# An antibody Fv against an archaeal tetratricopeptide repeat protein

The target is a tetratricopeptide repeat protein from Archaea, or possibly one domain of it. Its site spans several helices and their connecting loops, mixing charged side chains with aromatic ones.

Target sequence: MNPKKANGEILQKAFRNNPGPETAYELALFYSKKKDFKKTRETVERYWDTLHGDTEKKWWYSVKIYELLGIIRRKQKYYATSRRSYINALTIFNKNDYNKEARKLLGPRWLCARRLKKGRIRAEKKIPPPMR

Starting Fv: VH: DVQLQESGPSLVKPSQTLSLTCSVTGDSSEIDFWSWIRKFPGNRLEYMGYVSYNGETGYNPSLKSRISITRDTSKNQYYLDLNSVTTEDTATYYCANFGGGYWGQGTLVTVSA VL: DIVLTQSPATLSVTPGNSVSLSCRASQSVLEYLHWYQQKSHESPRLLIKYAQESASGIPSRFSGSGSGTDFTLSINSVETEDFGMYFCQQRRSSNHTFGGGTKLEIK

The predicted pose of the binder on its target:
Amino acid sequence: MNPKKANGEILQKAFRNNPGPETAYELALFYSKKKDFKKTRETVERYWDTLHGDTEKKWWYSVKIYELLGIIRRKQKYYATSRRSYINALTIFNKNDYNKEARKLLGPRWLCARRLKKGRIRAEKKIPPPMR
Amino acid sequence: DVQLQESGPSLVKPSQTLSLTCSVTGDSSEIDFWSWIRKFPGNRLEYMGYVSYNGETGYNPSLKSRISITRDTSKNQYYLDLNSVTTEDTATYYCANFGGGYWGQGTLVTVSA
Amino acid sequence: DIVLTQSPATLSVTPGNSVSLSCRASQSVLEYLHWYQQKSHESPRLLIKYAQESASGIPSRFSGSGSGTDFTLSINSVETEDFGMYFCQQRRSSNHTFGGGTKLEIK
């Protein structure tokens, strides 16, 4: 039995039985750790579906998802879209007051901010400079 | 491959309930949210609401007092009920998945005395 | 509700030429902006998802750009099959909204 395959099937069933930000994020994280970028991206779309367009409710999951997209897009060498993902994460992050659930998922506010800004900068450095 | 088909009456009288069915065929195992959208005369599109595979719903606030979206997973069918219709509800009604990759062909419903 | 304003309302073009269609949001929708084509008597067809990503099976002459509030759908070398209505849709808010559409017609 492949433990990673068994975990994926369990997480897929959990999402289908209770679609929501939590179950979708866990599934996306699972595929990301397997470096299955196609499945990760497809699962991020399913995550967006669980919001029903409301990115402000449980916004800390949206921050995590955009951070995840930033990492994946950078690894696929999509540096401009990686930068945009971190900008989107920071936009949501800066708009919202921190609470206990956000701290649990993202860590201390200052540390999360530093991590997101570093990710943005890392992606920016890989974008070809404009012609001078 | 996934196919969606709307069915129901084409003519409904004012004050009645408009009831439509979306029948889904093909492999829909990775589609979790189903929505209803309508197109008015004059090419204006309006999102009406959704139902999830597990029965959760959410509705356009302008419709929330009159709308019900339900499902029967054993039949792979999704239903729209719109109560107390008026001539302003005359439109082409579509079912679609939430991501917008699959749409039914649409069914024109005319609300007329 | 987030209002999407599409311009122009009508765009006349000779096949072979390129065009750009505009969608402006009343507040930021990040990248949650999607583009649809709808021809007469047909259902909407998803062209571009999440501002810039081509949907499955969409010709490469269609591309999307923008983020936040200003978005563009570009059609490089318009073909006769491309004439029809084009709609943008935002899905950032719980009440999804569509733009009023741009009609692409032969010049």

The prefixes H: and L: mark the binder's heavy and light chains, each numbered sequentially, and unprefixed residues belong to the target. All structures and binding changes here are computed, not observed. Each variant is compared with the working design, the best so far, and carries a pair of mutations whose separate effects can only be inferred.

## Around Arg16 and the His52 loop

The first variant, H:D32F with H:N54F, is predicted to be strongly destabilizing for binding. H:Asp32 forms a salt bridge with Arg46, and H:Asn54 hydrogen-bonds to the Asn17 backbone. Phenylalanine can do neither, and no reliable pose emerges.

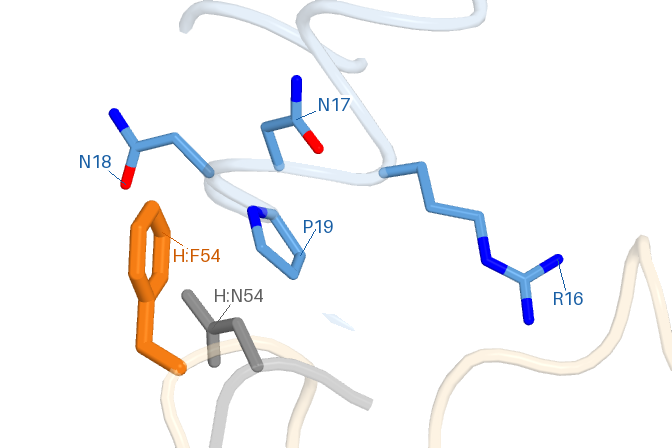
H:N54F, overlaid on the earlier pose near Arg16, Asn17 and Pro19, with the old side chain gray, the new one orange and target residues blue. These views use one predicted model apiece and draw its polar contacts as dashes; the text counts only contacts that most of the models share.

What H:S29Y and H:D32N do to predicted binding is weaken it. H:Ser29 bonds to Arg16 through the backbone, which tyrosine could in principle preserve, but asparagine lacks the charge that pairs with Arg46. The variant's placement is uncertain.

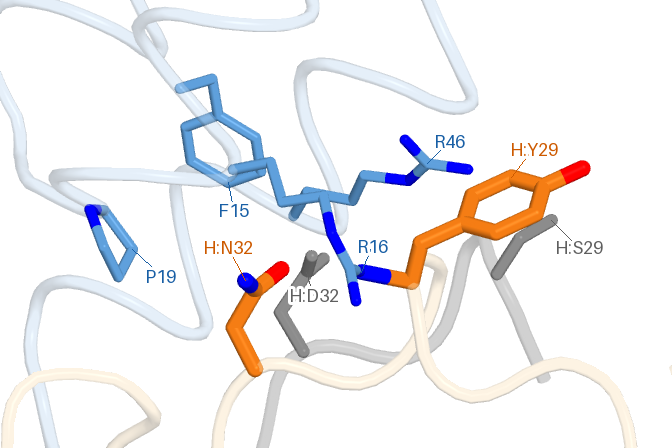
H:S29Y and H:D32N beside Phe15, Arg16 and Arg46.

After L:R92N and L:S93Q, modelled binding deteriorates. L:Arg92 hydrogen-bonds to Thr55, and L:Ser93 pairs backbone to backbone with Gly53. The shorter asparagine may not reach Thr55, though the model is too unsure to tell.

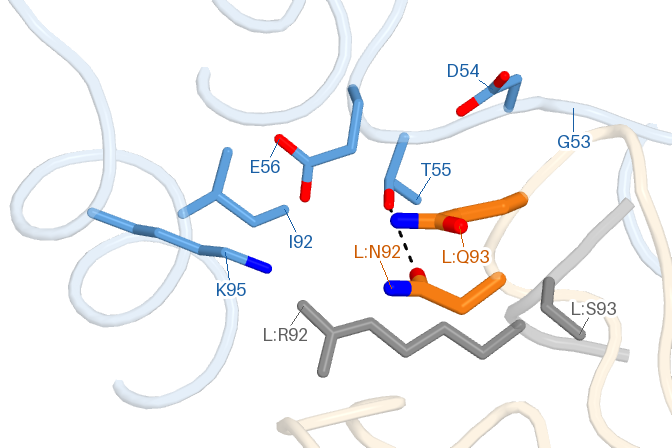
L:R92N and L:S93Q near Gly53 and Thr55.

With H:F33W and L:Y50F, the expected outcome is a decline. H:Phe33 nestles against Pro19, Asp49, Thr50 and His52, while L:Tyr50 rests on Glu45 and Trp48. Tryptophan may be too bulky, or the lost hydroxyl may matter; no dependable structure decides between them.

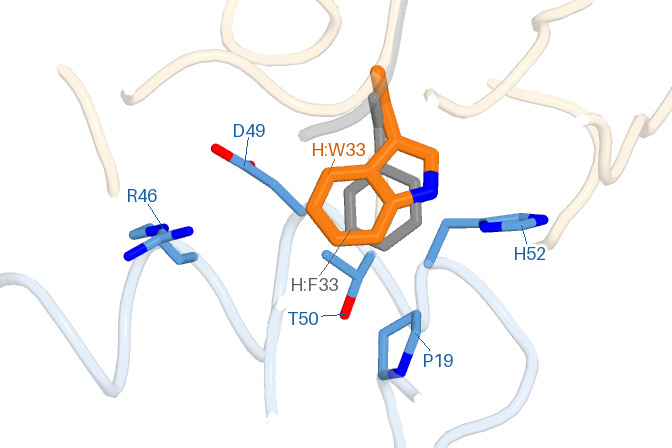
H:F33W among Pro19, Asp49, Thr50 and His52.

The pair H:F33A and H:N54D is computed to be severely destabilizing. Alanine removes the ring beside His52, and aspartate lacks the amide donor available for the Asn17 backbone. Both losses are plausible causes, but the new contacts are unresolved.

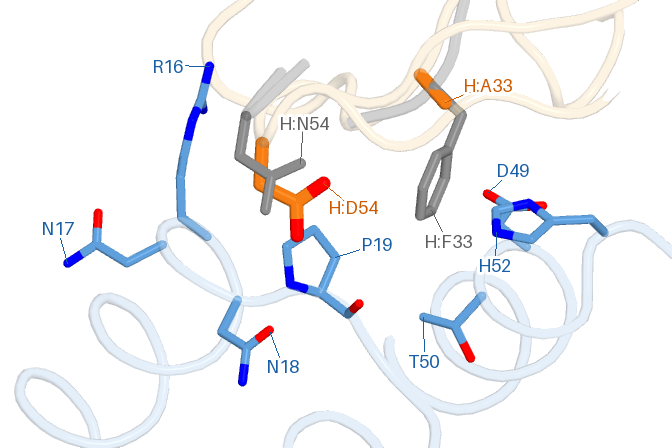
H:F33A and H:N54D, overlaid on the earlier pose near Asn17, Pro19 and His52.

H:F33P together with L:R92L weakens predicted binding. Proline gives up the same ring and constrains the backbone, while leucine cannot hydrogen-bond to Thr55 with its side chain. The model cannot place this Fv with confidence.

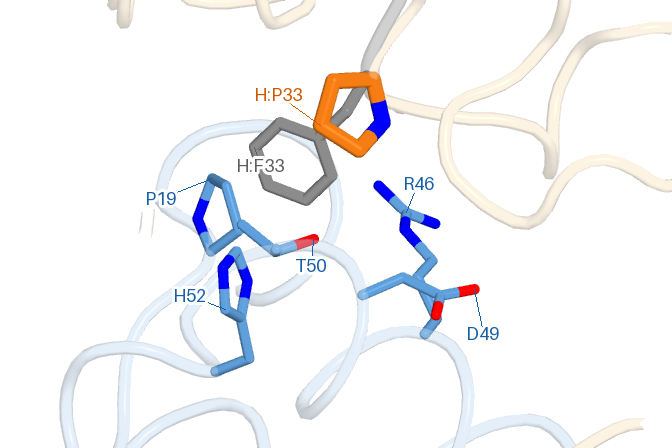
H:F33P near Pro19, Asp49 and His52.

## The flanks and the His52 contact

Modelled binding deteriorates sharply after H:Y53Q and L:L30Y. H:Tyr53 lies against Arg16, and L:Leu30 against Asn88. Aromatic faces suit arginine, so losing one may be costly, as may enlarging the leucine. The resulting arrangement is unclear.

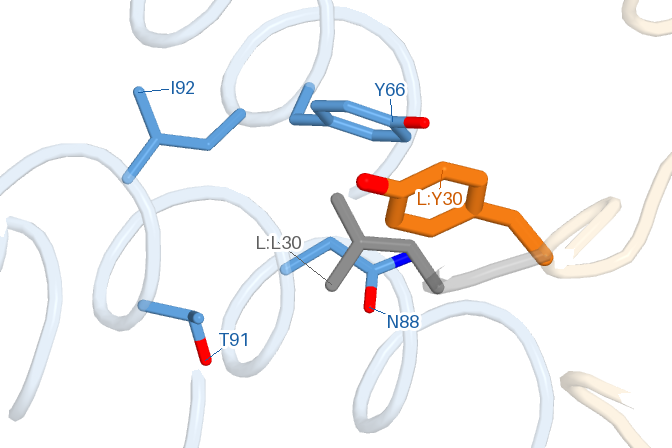
L:L30Y beside Asn88, Thr91 and Ile92.

Combining H:S29Y with H:Y53D brings a large predicted decline. Both positions contact Arg16 in the working design. Aspartate offers a complementary charge but no broad packing surface, and the variant finds no convincing pose.

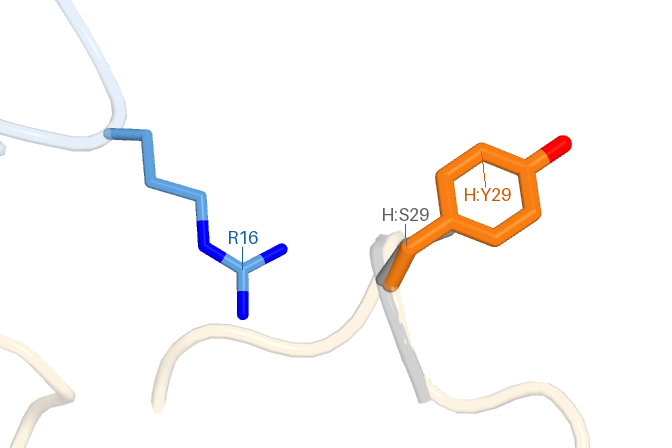
H:S29Y, overlaid on the earlier pose beside Arg16.

The variant H:S29G with H:F98D is expected to destabilize binding greatly. H:Phe98 covers Asp49 and His52, so aspartate would put like charges together, while glycine may loosen the loop at Arg16. Neither idea can be checked against a trustworthy structure.

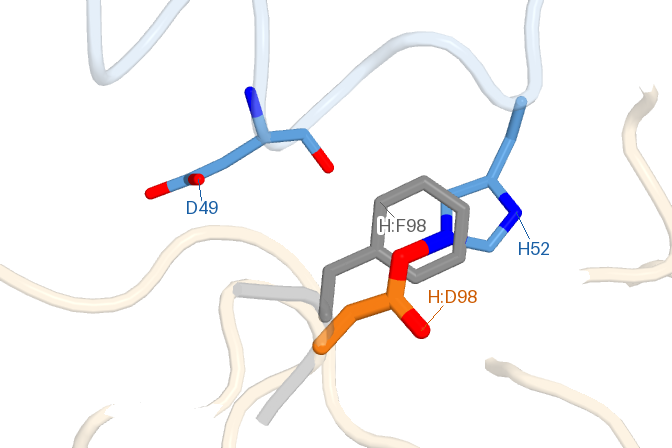
H:F98D beside Asp49 and His52.

What L:Q52F and L:R92F do to computed binding is strengthen it. L:Gln52 only grazes Thr81 and Arg84, whereas L:Phe52 packs against Thr81. L:Phe92 replaces the hydrogen bond to Thr55 with packing. Threonine's methyl group offers a nonpolar surface, which may explain why the rings fit, even as H:Phe98 loses contact with Asp49. This becomes the working design.

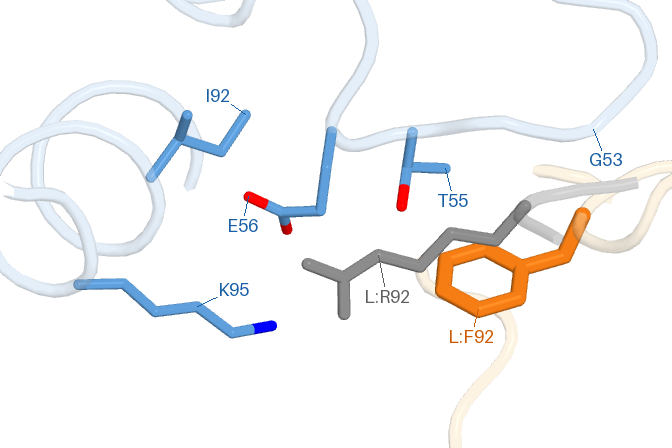
L:R92F near Gly53, Thr55 and Ile92.

## The helix bearing Glu45 and Asp49

After H:D32T and H:G99R, predicted binding deteriorates steeply. H:Gly99 hardly reaches Asp49, whereas H:Arg99 forms salt bridges with both Glu45 and Asp49, but also approaches the positive Arg46. H:Thr32 loses the bridge to Arg46, and H:Glu30 switches to that arginine from Lys39. The new ion pairs apparently cannot offset the repulsion and lost contacts.

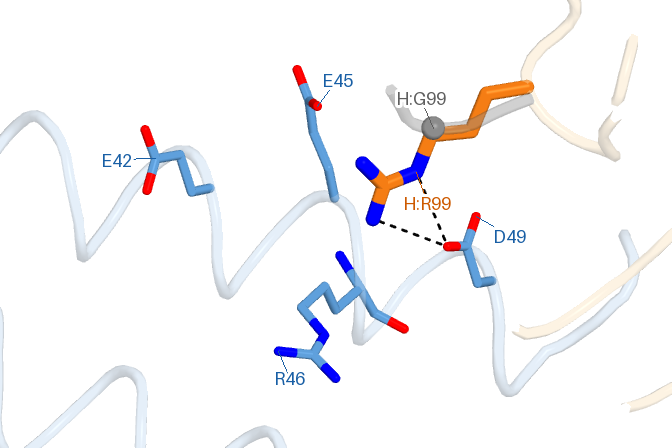
H:G99R among Glu45, Arg46 and Asp49.

For L:Y50I with L:S93G, the modelled outcome is a large decline. The tyrosine's packing on Glu45 and Trp48 gives way to isoleucine's faint contact with Glu45 and Arg73. L:Ser93 by now only skims His52 and Gly53, so the missing ring seems the likelier cause, although glycine could also loosen its loop.

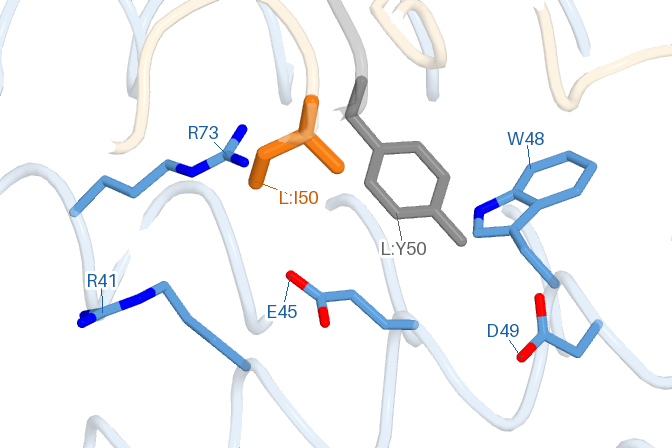
L:Y50I near Glu45, Trp48 and Arg73.

The pairing of L:K49Y and L:F92L is predicted to be heavily destabilizing. L:Lys49, a framework residue, forms a salt bridge with Glu45 that tyrosine cannot supply, and leucine offers Thr55 less surface than phenylalanine. The binding geometry becomes uncertain.

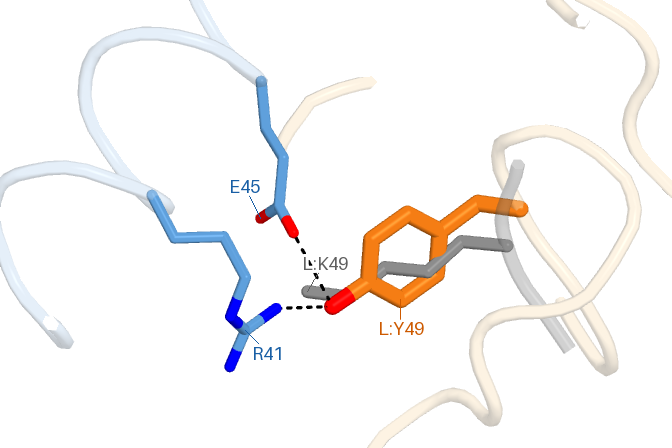
L:K49Y beside Arg41 and Glu45.

## Across the site from Arg16 to Arg41

H:Y53N and L:S93N greatly weaken expected binding. Asparagine removes the ring that faces Arg16 and enlarges a residue at the edge of Gly53. No credible pose results, but this again suggests that polar side chains substitute poorly for H:Tyr53.

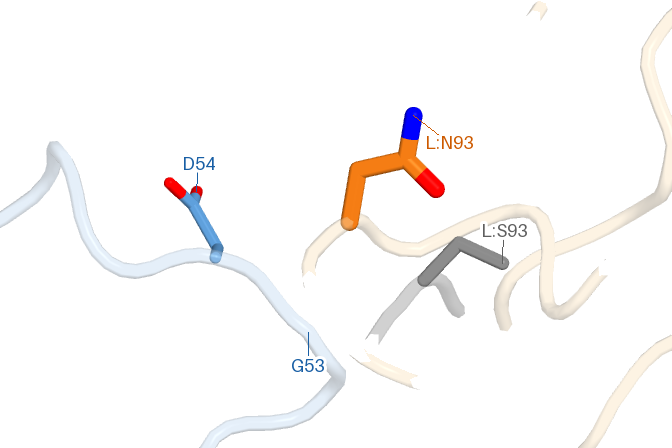
L:S93N beside Gly53 and Asp54.

After H:F33Y and H:N54K, modelled binding improves. H:Tyr33 keeps the packing on Asp49 and His52 but releases Pro19 and Thr50. H:Lys54 gives up the Asn17 hydrogen bond and merely brushes that region. These local changes do not explain the gain. It may come from a shift across the interface, since L:Leu30 now packs against Asn88, Thr91 and Ile92. Both mutations join the working design.

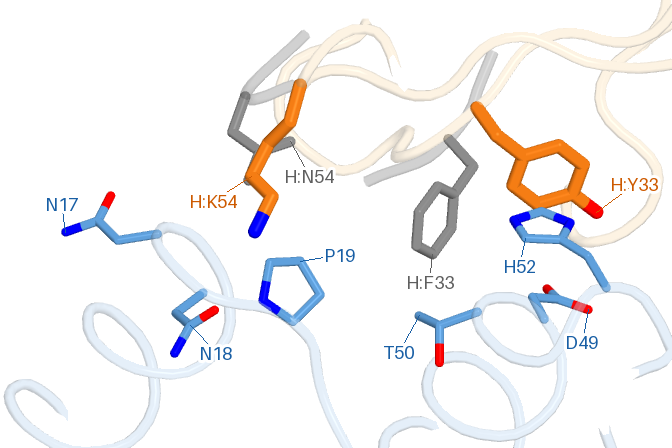
H:F33Y and H:N54K near Asn17, Pro19, Asp49 and His52.

With L:Y32F and L:E53Y, the predicted outcome is a decline. L:Phe32 still rests on Trp48 and Thr55 but lacks the tyrosine's hydrogen bonds to Trp48 and Tyr66. L:Tyr53 stays against Arg41, trading the glutamate's salt bridge there for a hydrogen bond to Arg73. The lost polar contacts seem to outweigh the relief of repulsion from Glu45.

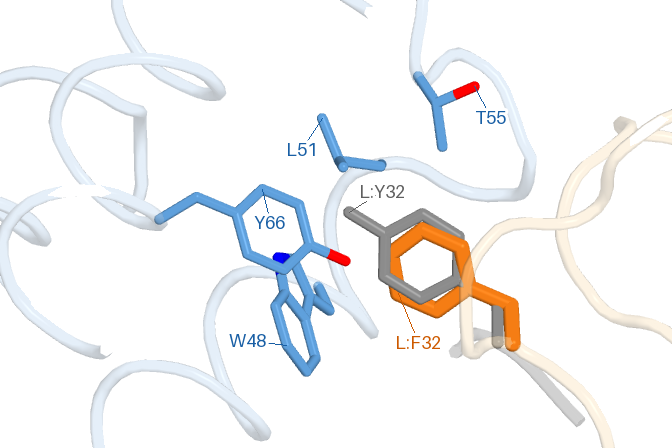
L:Y32F among Trp48, Thr55 and Tyr66.

The variant L:E53Y with L:S94T is computed to be markedly destabilizing. The charge that pairs with Arg41 is again removed, while L:Ser94 has only marginal contact with His52 and Gly53. The pose is too doubtful to explain the size of the drop.

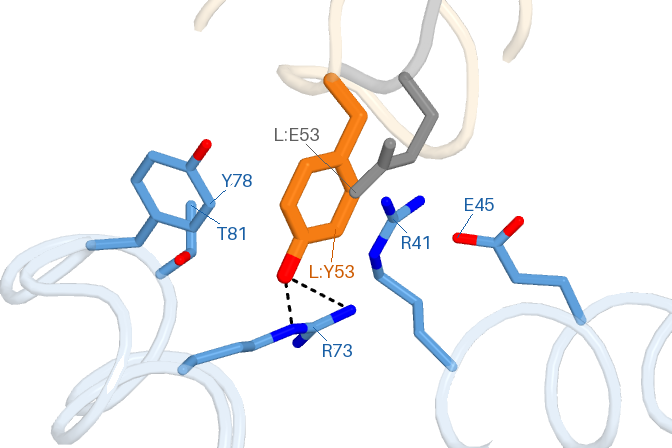
L:E53Y near Arg41, Glu45 and Arg73.

## What the target asks of a binder

The best design carries H:F33Y, H:N54K, L:Q52F and L:R92F. It is predicted to bind far better than the start, with moderate confidence in its interface.

Final Fv: VH: DVQLQESGPSLVKPSQTLSLTCSVTGDSSEIDYWSWIRKFPGNRLEYMGYVSYKGETGYNPSLKSRISITRDTSKNQYYLDLNSVTTEDTATYYCANFGGGYWGQGTLVTVSA VL: DIVLTQSPATLSVTPGNSVSLSCRASQSVLEYLHWYQQKSHESPRLLIKYAFESASGIPSRFSGSGSGTDFTLSINSVETEDFGMYFCQQRFSSNHTFGGGTKLEIK

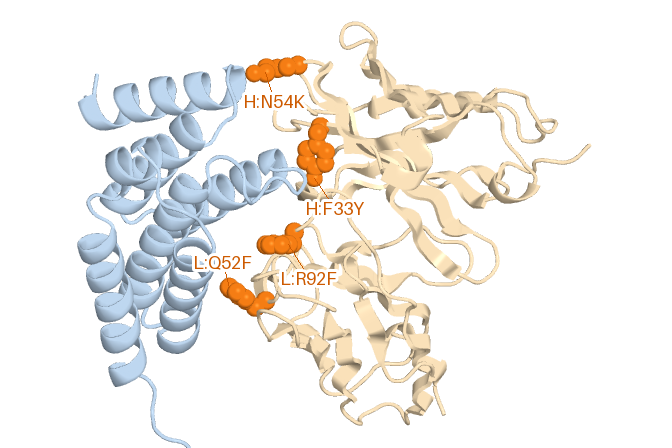
The final complex, with the target pale blue, the binder pale orange and the side chains that differ from the start as orange spheres.

The predictions favor charges matched to individual target residues. Acidic H:Glu30 and H:Asp32 meet Arg46, L:Glu31 meets Arg41 and Arg73, and L:Glu53 meets Arg41. Basic L:Lys49 and L:Arg91 answer Glu45 and Asp49.

They also favor aromatic packing: H:Tyr33 and H:Tyr50 at His52, L:Tyr50 at Glu45 and Trp48, L:Phe52 at Thr81 and L:Phe92 at Thr55. L:Tyr32 adds hydrogen bonds to Trp48 and Tyr66, and L:Leu30 supplies aliphatic contact around Ile92. H:Tyr53 and H:Phe98 appear worth keeping, although neither is a prominent contact in the final model.

With the caution that no mutation is tested alone, the predictions argue against neutralizing H:Asp32, L:Lys49 or L:Glu53, replacing interface rings with small or polar side chains, and placing a new positive charge beside Arg46.